Student: The target is the U-box domain of rice U-box domain-containing protein 12: IIPDEFRCPISLELMQDPVIVSSGQTYERSCIQKWLDSGHKTCPKTQQPLSHTSLTPNFVLKSLISQWCEANGIE

The starting antibody Fv, numbered sequentially along each chain, is: VH: QVQLVQSGAEVKKPGASVKVSCKASGYIFTNHNIHWVRQAPGQGLEWMGYIDPGNGSTKYNEKFKGKATMTSDTSASTAYMELSSLRSDDTAVYYCARRYKVWTGLLYWGQGTTVTVSS VL: DIVMTQSPSTLSASVGDRVTITCKASQSVMTDLAWYQQKPGKAPKLLISDADDLESGVPSRFSGSGSGTEFTLTISSLQPDDFATYFCQQPTDLPITFGQGTKLEIK

Predicted starting complex, target first:
């Protein structure tokens, strides 16, 4: 039922705080932060080096997820 | 359940091409990379590359660039790997496989496709 | 490329034995290490991810340990079903690489 684009590629769960990495992929903030904190410098999905480790909030996706959650009585 | 079903065994002559298919079921095909792994007779496992069916992007092991071409058909939930200019040392079992999560090993495997190249 | 080197290449043991297989990486892979079991004519079966994280349905007699460059797979009490070839793999850095394999033969 959860749209795939709303799920974190790491956790496979609905994202609460989606963030974009330099590869263009979006992850749950806590998941990708844990990945980076363990010493990884790659995008988990593409396995390619990230050009930087800054995490950018994905406000468009967060809004879409919020709208979907409201429409489905979630949260 | 996640299942990867591969096309049947192929026997080819040197110089020919072969296209191996890997039909996925039990999950959203575009959400996960499909990896290809080679195993020559009596030998170990070699990673050949992956395709991301969501956007068609590929990464190849340098050893197989120019030999292997990976594609997918999202409407058929099927990944393909084509081997060109076959030589006898391309004789191997070719597997498609998928990670469970993006940081794990390859949990789901196809049954393997044996490609035999002989004159 | 990260070279994964297993030892021994062949191991003979009896049912009930404790066996250990070693995998060395040519550079640190942190805890990014997987172990596979493969029987003749079958696809590899994932046993362990993240050095010590046992996959669902894998018997508890299997365990993994290590970090950085040196890792072990242990079978605490060898069973007849454990006769197979075992591979280590670093699954994270491209190109993904496997060890050359360890064939476990039951005496």
């Amino acid at each position: 039922i959860i749209p795939d684009e709303f799920r974190c590629p790491i956790s496979l769960e609905l994202m609460q705080d989606p963030v974009i990495v330099s590869s263009g992929q979006t992850y749950e903030r806590s998941c990708i932060q844990k990945w980076l904190d363990s010493g990884h410098k790659t995008c988990p999905k593409t396995q390619q080096p990230l050009s930087h480790t800054s995490l950018t909030p994905n406000f468009v996706l967060k809004s879409l997820i919020s709208q979907w959650c409201e429409a489905n009585g979630i949260e | 359940q996640v299942q990867l079903v591969q096309s049947g065994a192929e026997v080819k002559k040197p110089g020919a091409s072969v296209k191996v298919s890997c039909k996925a079921s039990g999950y959203i095909f575009t959400n996960h990379n499909i990896h290809w792994v080679r195993q020559a007779p009596g030998q170990g496992l070699e990673w050949m590359g992956y395709i991301d069916p969501g956007n068609g992007s590929t990464k190849y092991n340098e050893k197989f660039k120019g030999k292997a071409t990976m594609t997918s058909d999202t409407s058929a939930s099927t990944a393909y790997m084509e081997l060109s200019s076959l030589r006898s040392d391309d004789t191997a079992v070719y597997y498609c496989a998928r990670r469970y999560k993006v940081w794990t090993g390859l949990l789901y495997w196809g049954q393997g496709t044996t490609v035999t190249v002989s004159s | 490329d990260i070279v994964m080197t297993q030892s021994p290449s062949t191991l003979s043991a009896s049912v009930g034995d404790r066996v250990t297989i070693t995998c060395k990486a040519s550079q640190s892979v942190m805890t990014d290490l997987a172990w596979y079991q493969q029987k003749p004519g079958k696809a590899p079966k994932l046993l362990i991810s993240d050095a010590d994280d046992l996959e669902s349905g894998v018997p508890s007699r299997f365990s993994g340990s290590g970090s950085g460059t040196e890792f072990t797979l242990t079978i605490s009490s060898l069973q007849p079903d454990d006769f197979a070839t075992y591979f280590c793999q670093q699954p994270t850095d491209l190109p993904i690489t496997f060890g050359q394999g360890t064939k476990l033969e039951i005496k």

Tutor: Every structure and binding outcome we discuss is a computational prediction, not a measurement.

Student: The first step combines VH I28R with VL D32N, P91Y and L94R. On the target, VH Ile28 touches Asp4, VL Asp32 hydrogen-bonds to His40, and VL Pro91 and Leu94 meet Gln47. Better, worse or a tie?

Tutor: Far worse, by prediction, so the start remains the running best. No reliable pose emerges, leaving no contacts to explain why.

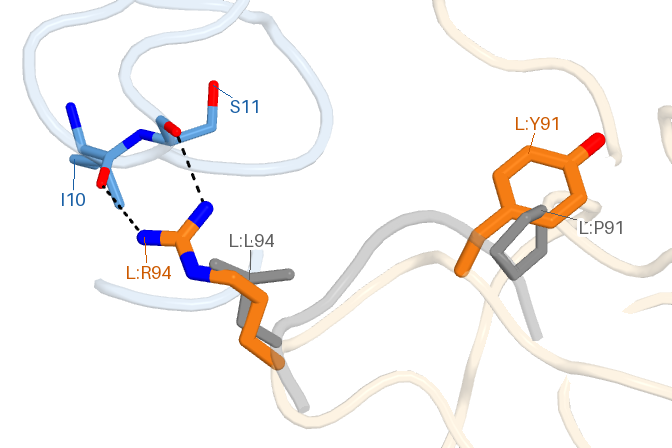
VL L94R and P91Y near target Ile10 and Ser11, with the old binder overlaid on the new pose (old side chains gray, new ones orange, target residues blue). Here and below, any dashes link polar atoms that lie close in one sampled model; the description keeps to bonds found in a majority of the models.

Student: VH Lys101 grazes the target's Ile10 and Leu12, and VL Ile96 grazes its Gln47. Would VH K101N with VL I96W improve our hit?

Tutor: No, it is predicted to be a lateral change, and we keep the start. VL Trp96 lies against target Gln47 and hydrogen-bonds to it, but VH Arg99 loses its bond to the target's Pro44 backbone. Gains and losses may cancel.

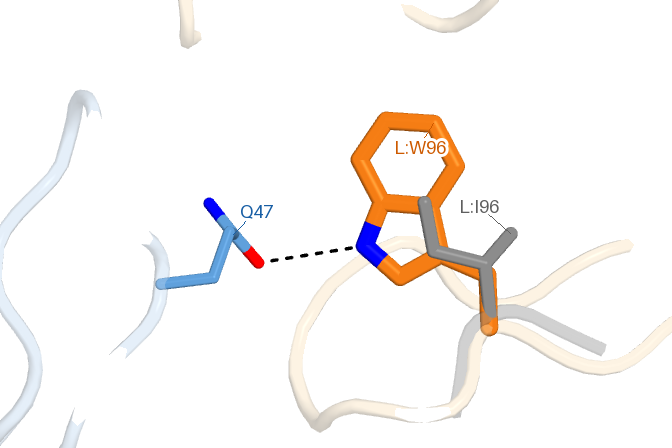
VL I96W beside target Gln47.

Student: Take that pair again, adding VH N31R and VL T92H. VH Asn31 hydrogen-bonds to target Asp4, while VL Thr92 contacts target Trp35 and Gln47. True or false: this binds less well than the running best.

Tutor: False; predicted binding is slightly better, and all four replacements carry forward. VH Arg31 forms a salt bridge with target Asp4, though close to the target's positive Arg7, and VL His92 only brushes Gln47. The salt bridge may help, but the two additions are not separated.

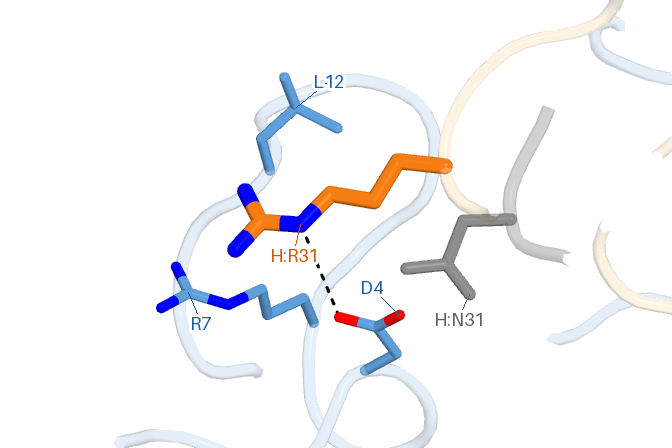
VH N31R with target Asp4, Arg7 and Leu12.

Student: How would you tag VH W103T with VL M30L? VH Trp103 rests on target Lys34, Trp35 and His40, and VL Met30 on target Gly39 and His40.

Tutor: Far better in the predictions, making it the running best. VL Leu30 keeps the same partners, while VH Thr103 sits against target Ile10 and Trp35. VH Tyr100 now reaches target Leu12, and VH Arg31 is clear of target Arg7. Removing the bulky ring may let the heavy-chain loops settle, although either replacement could contribute.

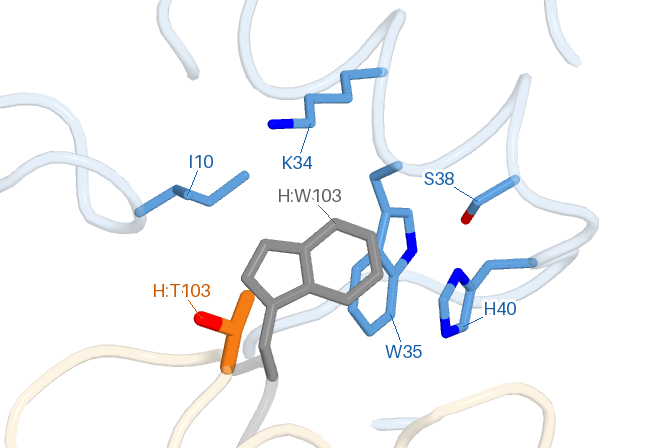
VH W103T among target Ile10, Lys34, Trp35, Ser38 and His40.

Student: Would VH I28D and V102I with VL P91T and L94Q be an improvement? VH Ile28 touches target Asp4, and VH Val102 nestles among target Pro9, Ile10, Pro44 and Lys45. VL Leu94 contacts target Gln47, which VL Pro91 skims.

Tutor: No, a large predicted setback. The pose shifts, VH Ile102 lacks valine's backbone hydrogen bond to target Pro9, and neither new VL residue holds a contact. VH Asp28 puts a negative charge beside target Asp4, so repulsion is one plausible cause.

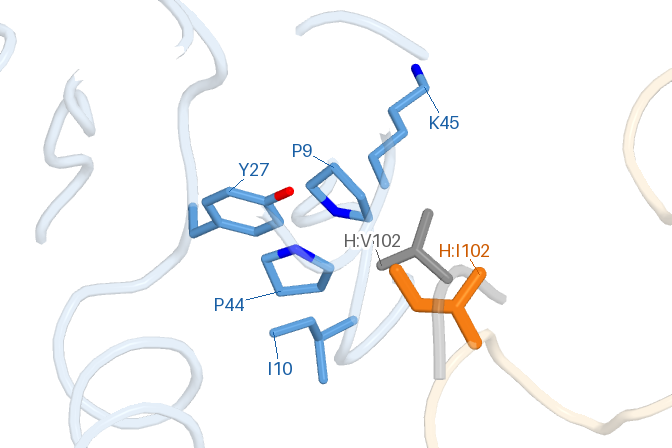
VH V102I among target Pro9, Ile10, Tyr27, Pro44 and Lys45.

Student: Now take just VH V102I and VL L94Y, at that same pocket and at target Gln47. True or false: binding weakens.

Tutor: True, it is computed to bind far less well. VH Ile102 reaches target Tyr27 and VL Tyr94 hydrogen-bonds to Gln47, but bonds to the target's Pro9 and Lys45 backbones disappear. The pocket may be too tight for isoleucine, though the tyrosine could share the blame.

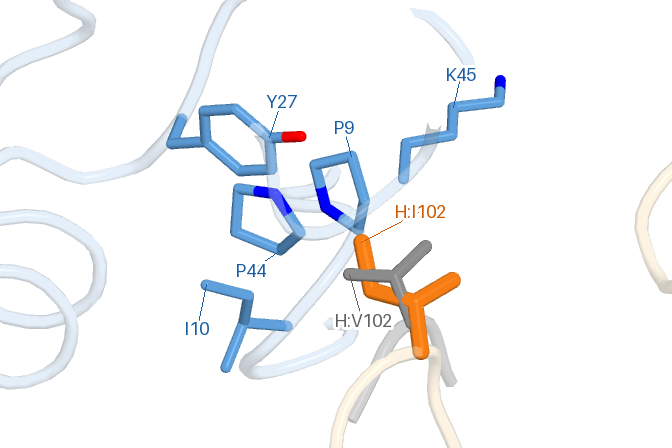
VH V102I with target Pro9, Ile10, Tyr27, Pro44 and Lys45.

Student: Next come VH N101W and VL P91S, D93L and W96S. VH Asn101 hydrogen-bonds to the target's Ile10 backbone and touches its Leu12. VL Trp96 bonds to target Gln47, which VL Pro91 and Asp93 graze. Better, worse or tie?

Tutor: Slightly worse, as modelled. VH Trp101 spreads over target Asp4, Arg7, Pro9 and Leu12, but both hydrogen bonds you mention go. The broader contact perhaps offsets part of that loss.

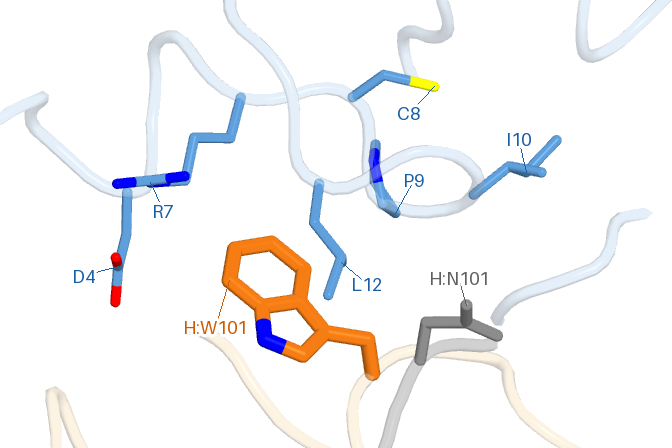
VH N101W with target Asp4, Arg7, Cys8, Pro9, Ile10 and Leu12.

Student: Would VH N101D alone help, changing the amide that bonds to the target's Ile10 backbone?

Tutor: No, a slight setback is predicted. VH Asp101 still touches target Ile10 and Leu12, but the hydrogen bond is gone. Asparagine can donate one to a backbone carbonyl and charged aspartate cannot, which probably explains the difference.

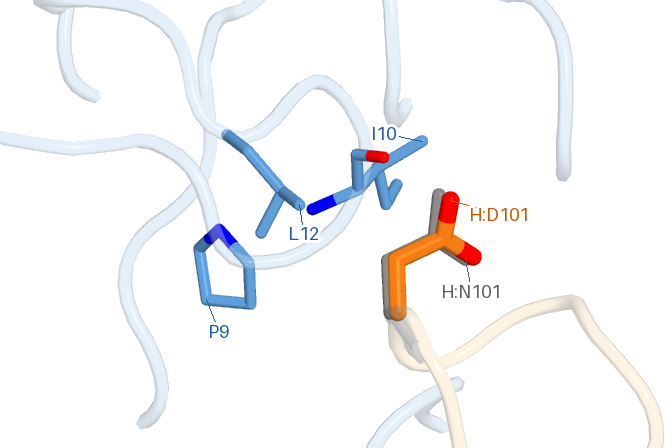
VH N101D beside target Pro9, Ile10 and Leu12.

Student: VH Arg31 holds target Asp4 by side chain and backbone, and VL Leu30 covers target Gly39 and His40. True or false: VH R31Y with VL L30N binds less well.

Tutor: True, predicted binding drops. VH Tyr31 hydrogen-bonds to target Glu5, and VL Asn30 to the target's Ser38 backbone. These apparently fail to repay the lost salt bridge, the leucine's packing and VL Trp96's bond to target Gln47.

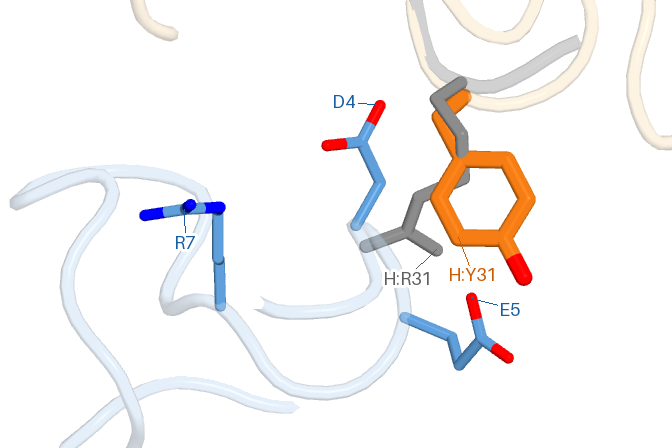
VH R31Y with target Asp4, Glu5 and Arg7.

Student: Which tag fits VH I28T, where isoleucine leans on target Asp4?

Tutor: Slightly better by prediction, and it becomes the running best. VH Thr28 keeps the contact and adds a hydrogen bond to Asp4, although VH Arg31 loses its salt bridge. A hydroxyl likely suits that carboxylate better than plain hydrocarbon does.

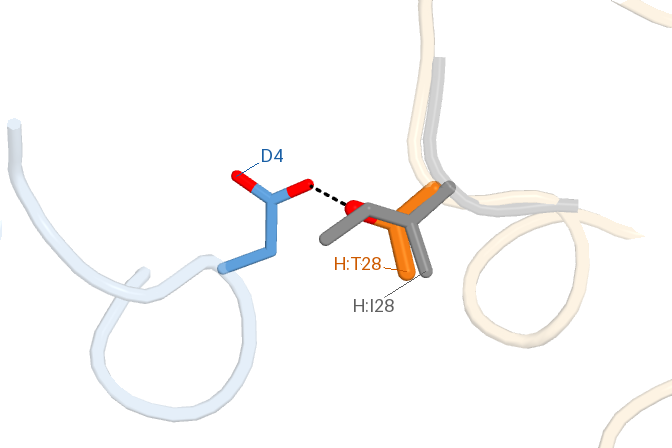
VH I28T beside target Asp4.

Student: Would switching to VH R31N and R99I with VL P91S and L94Y improve things? VH Arg31 contacts target Asp4 and Glu5, and VH Arg99 skims target Pro44 and Gln47. Both VL residues also border that glutamine.

Tutor: No, the prediction is a large setback. The complex has no dependable pose, so the loss cannot be traced to particular contacts.

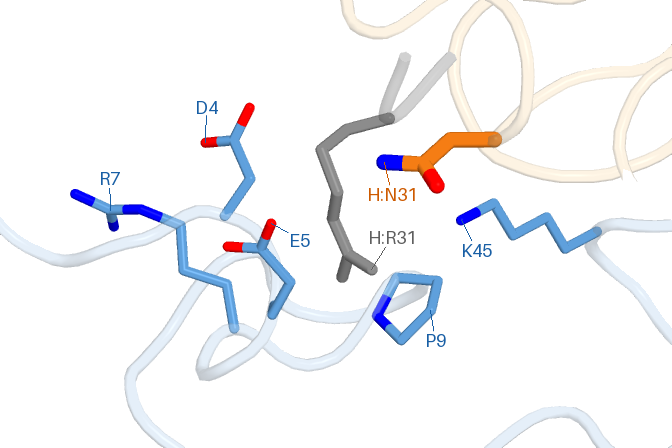
VH R31N with target Asp4, Glu5, Arg7, Pro9 and Lys45.

Student: Consider VH T30Q, D52E and T103V with VL D32I. VH Asp52 forms a salt bridge with target Lys45, which VH Thr30 grazes. VH Thr103 touches target Ile10 and Trp35, and VL Asp32 bonds to target His40. True or false: binding suffers.

Tutor: True, it is expected to be far weaker. VH Gln30 and Glu52 make no lasting contact, and VL Ile32 touches His40 without a hydrogen bond. VH Val103 adds target Pro44, but the lost polar interactions probably outweigh that.

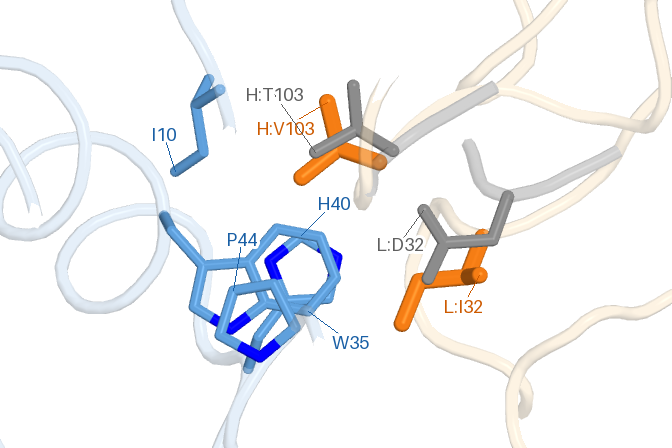
VH T103V and VL D32I with target Ile10, Trp35, His40 and Pro44.

Student: How about VL L30I and H92K: better, worse or tie? The leucine lies on target Gly39 and His40, and the histidine brushes target His40 and Gln47.

Tutor: A predicted tie, so the running best stays. VL Ile30 keeps the same contacts, suggesting that either branched hydrophobic residue fits. New hydrogen bonds to target Gln47, including one from the VL Lys92 backbone, bring no evident gain.

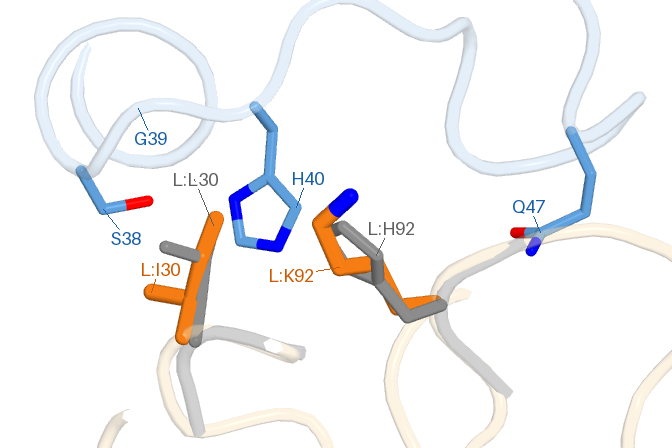
VL L30I and H92K with target Ser38, Gly39, His40 and Gln47.

Student: Would VH T103I and T104S with VL H92L and L94Y improve our hit? VH Thr103 meets target Ile10 and Trp35, VH Thr104 has no regular partner, and both VL residues adjoin target Gln47.

Tutor: No, it is modelled as a setback. VH Ile103 keeps those partners and both new VL residues bond to Gln47, but VH Asn33 loses its bond to the target's Lys45 backbone. Added bulk may disturb the fit.

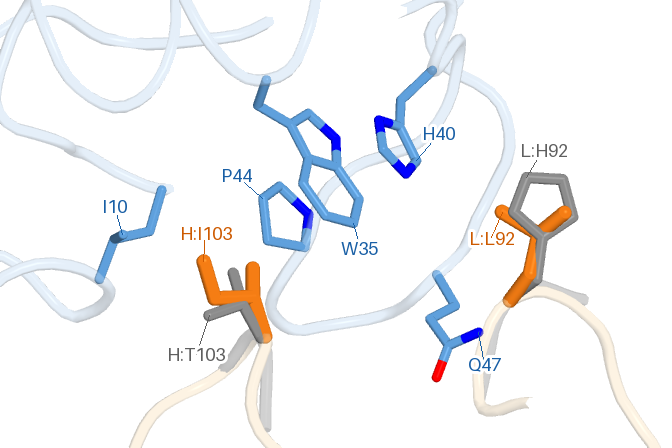
VH T103I and VL H92L with target Ile10, Trp35, His40, Pro44 and Gln47.

Student: VH N33D changes that backbone-bonding asparagine, and VL P91S changes the proline skimming target Gln47. True or false: together they bind less well.

Tutor: True, according to the prediction. VH Asp33 trades the backbone bond for a salt bridge with target Lys45, while VH Tyr50 and Lys59 lose their packing against target Thr46 and Gln48. Charge pairing seems a poor substitute for a close fit along this loop, though the serine's part is unresolved.

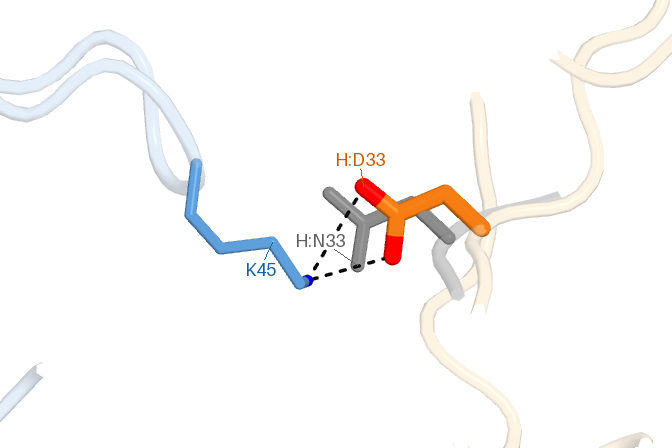
VH N33D beside target Lys45.

Student: Tag the step with VH N33D, G54A, Y100K and T103I. VH Gly54 has no stable contact; the others touch target Lys45, Leu12, and Ile10 with Trp35, respectively.

Tutor: Worse, as computed. VH Asp33 again pairs with Lys45, and packing on target Thr46 and Gln48 again goes. VH Lys100 hardly reaches Leu12. The repeated pattern casts suspicion on the aspartate without isolating it.

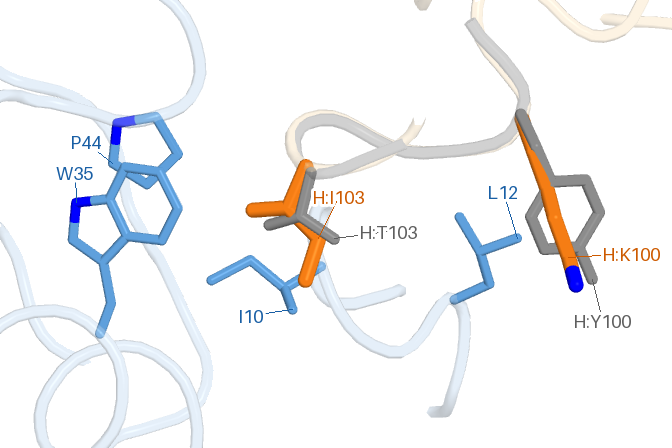
VH T103I and Y100K with target Ile10, Leu12, Trp35 and Pro44.

Student: Which design comes out best overall?

Tutor: The one carrying VH I28T, N31R, K101N and W103T with VL M30L, T92H and I96W. It has a confidently modelled interface and is predicted to bind far better than the start: VH: QVQLVQSGAEVKKPGASVKVSCKASGYTFTRHNIHWVRQAPGQGLEWMGYIDPGNGSTKYNEKFKGKATMTSDTSASTAYMELSSLRSDDTAVYYCARRYNVTTGLLYWGQGTTVTVSS VL: DIVMTQSPSTLSASVGDRVTITCKASQSVLTDLAWYQQKPGKAPKLLISDADDLESGVPSRFSGSGSGTEFTLTISSLQPDDFATYFCQQPHDLPWTFGQGTKLEIK

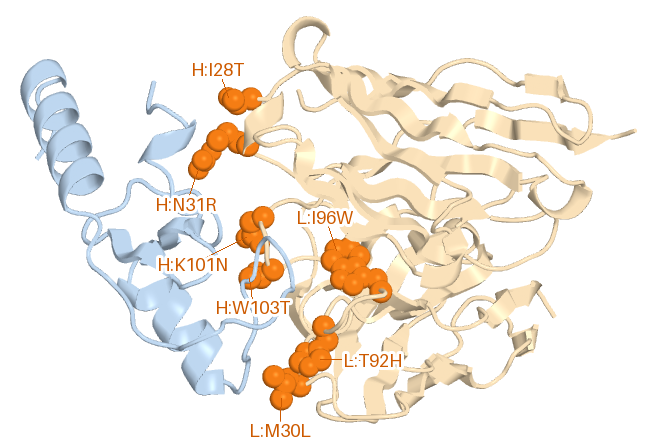
The whole final complex, with the target pale blue, the binder pale orange and side chains that differ from the start as orange spheres.

Student: So what does this target want from a binder?

Tutor: The predictions favor compact residues against the target's hydrophobic patch of Pro9, Ile10, Trp35 and Pro44, namely VH Val102 and Thr103. Beside them, VH Asn101 bonds to the target's backbone and VH Tyr100 covers its Leu12. Target Asp4 suits hydrogen-bond donors, VH Thr28 and Arg31.

Along the target's Lys45 to Gln48 loop, they favor keeping VH Asn33 and Tyr50 for backbone bonds, VH Asp52 for the salt bridge, and VL Leu94 and Trp96 around Gln47. Near target His40, they favor a hydrophobic residue at VL 30 and the hydrogen-bonding VL Asp32.

They lean against acids at VH 28, 33 and 101, extra bulk at VH 102 and 103, and replacing VL Pro91 or Leu94. Only VH I28T and N101D are tested alone, so the other preferences are inferences from combined replacements and modelled contacts.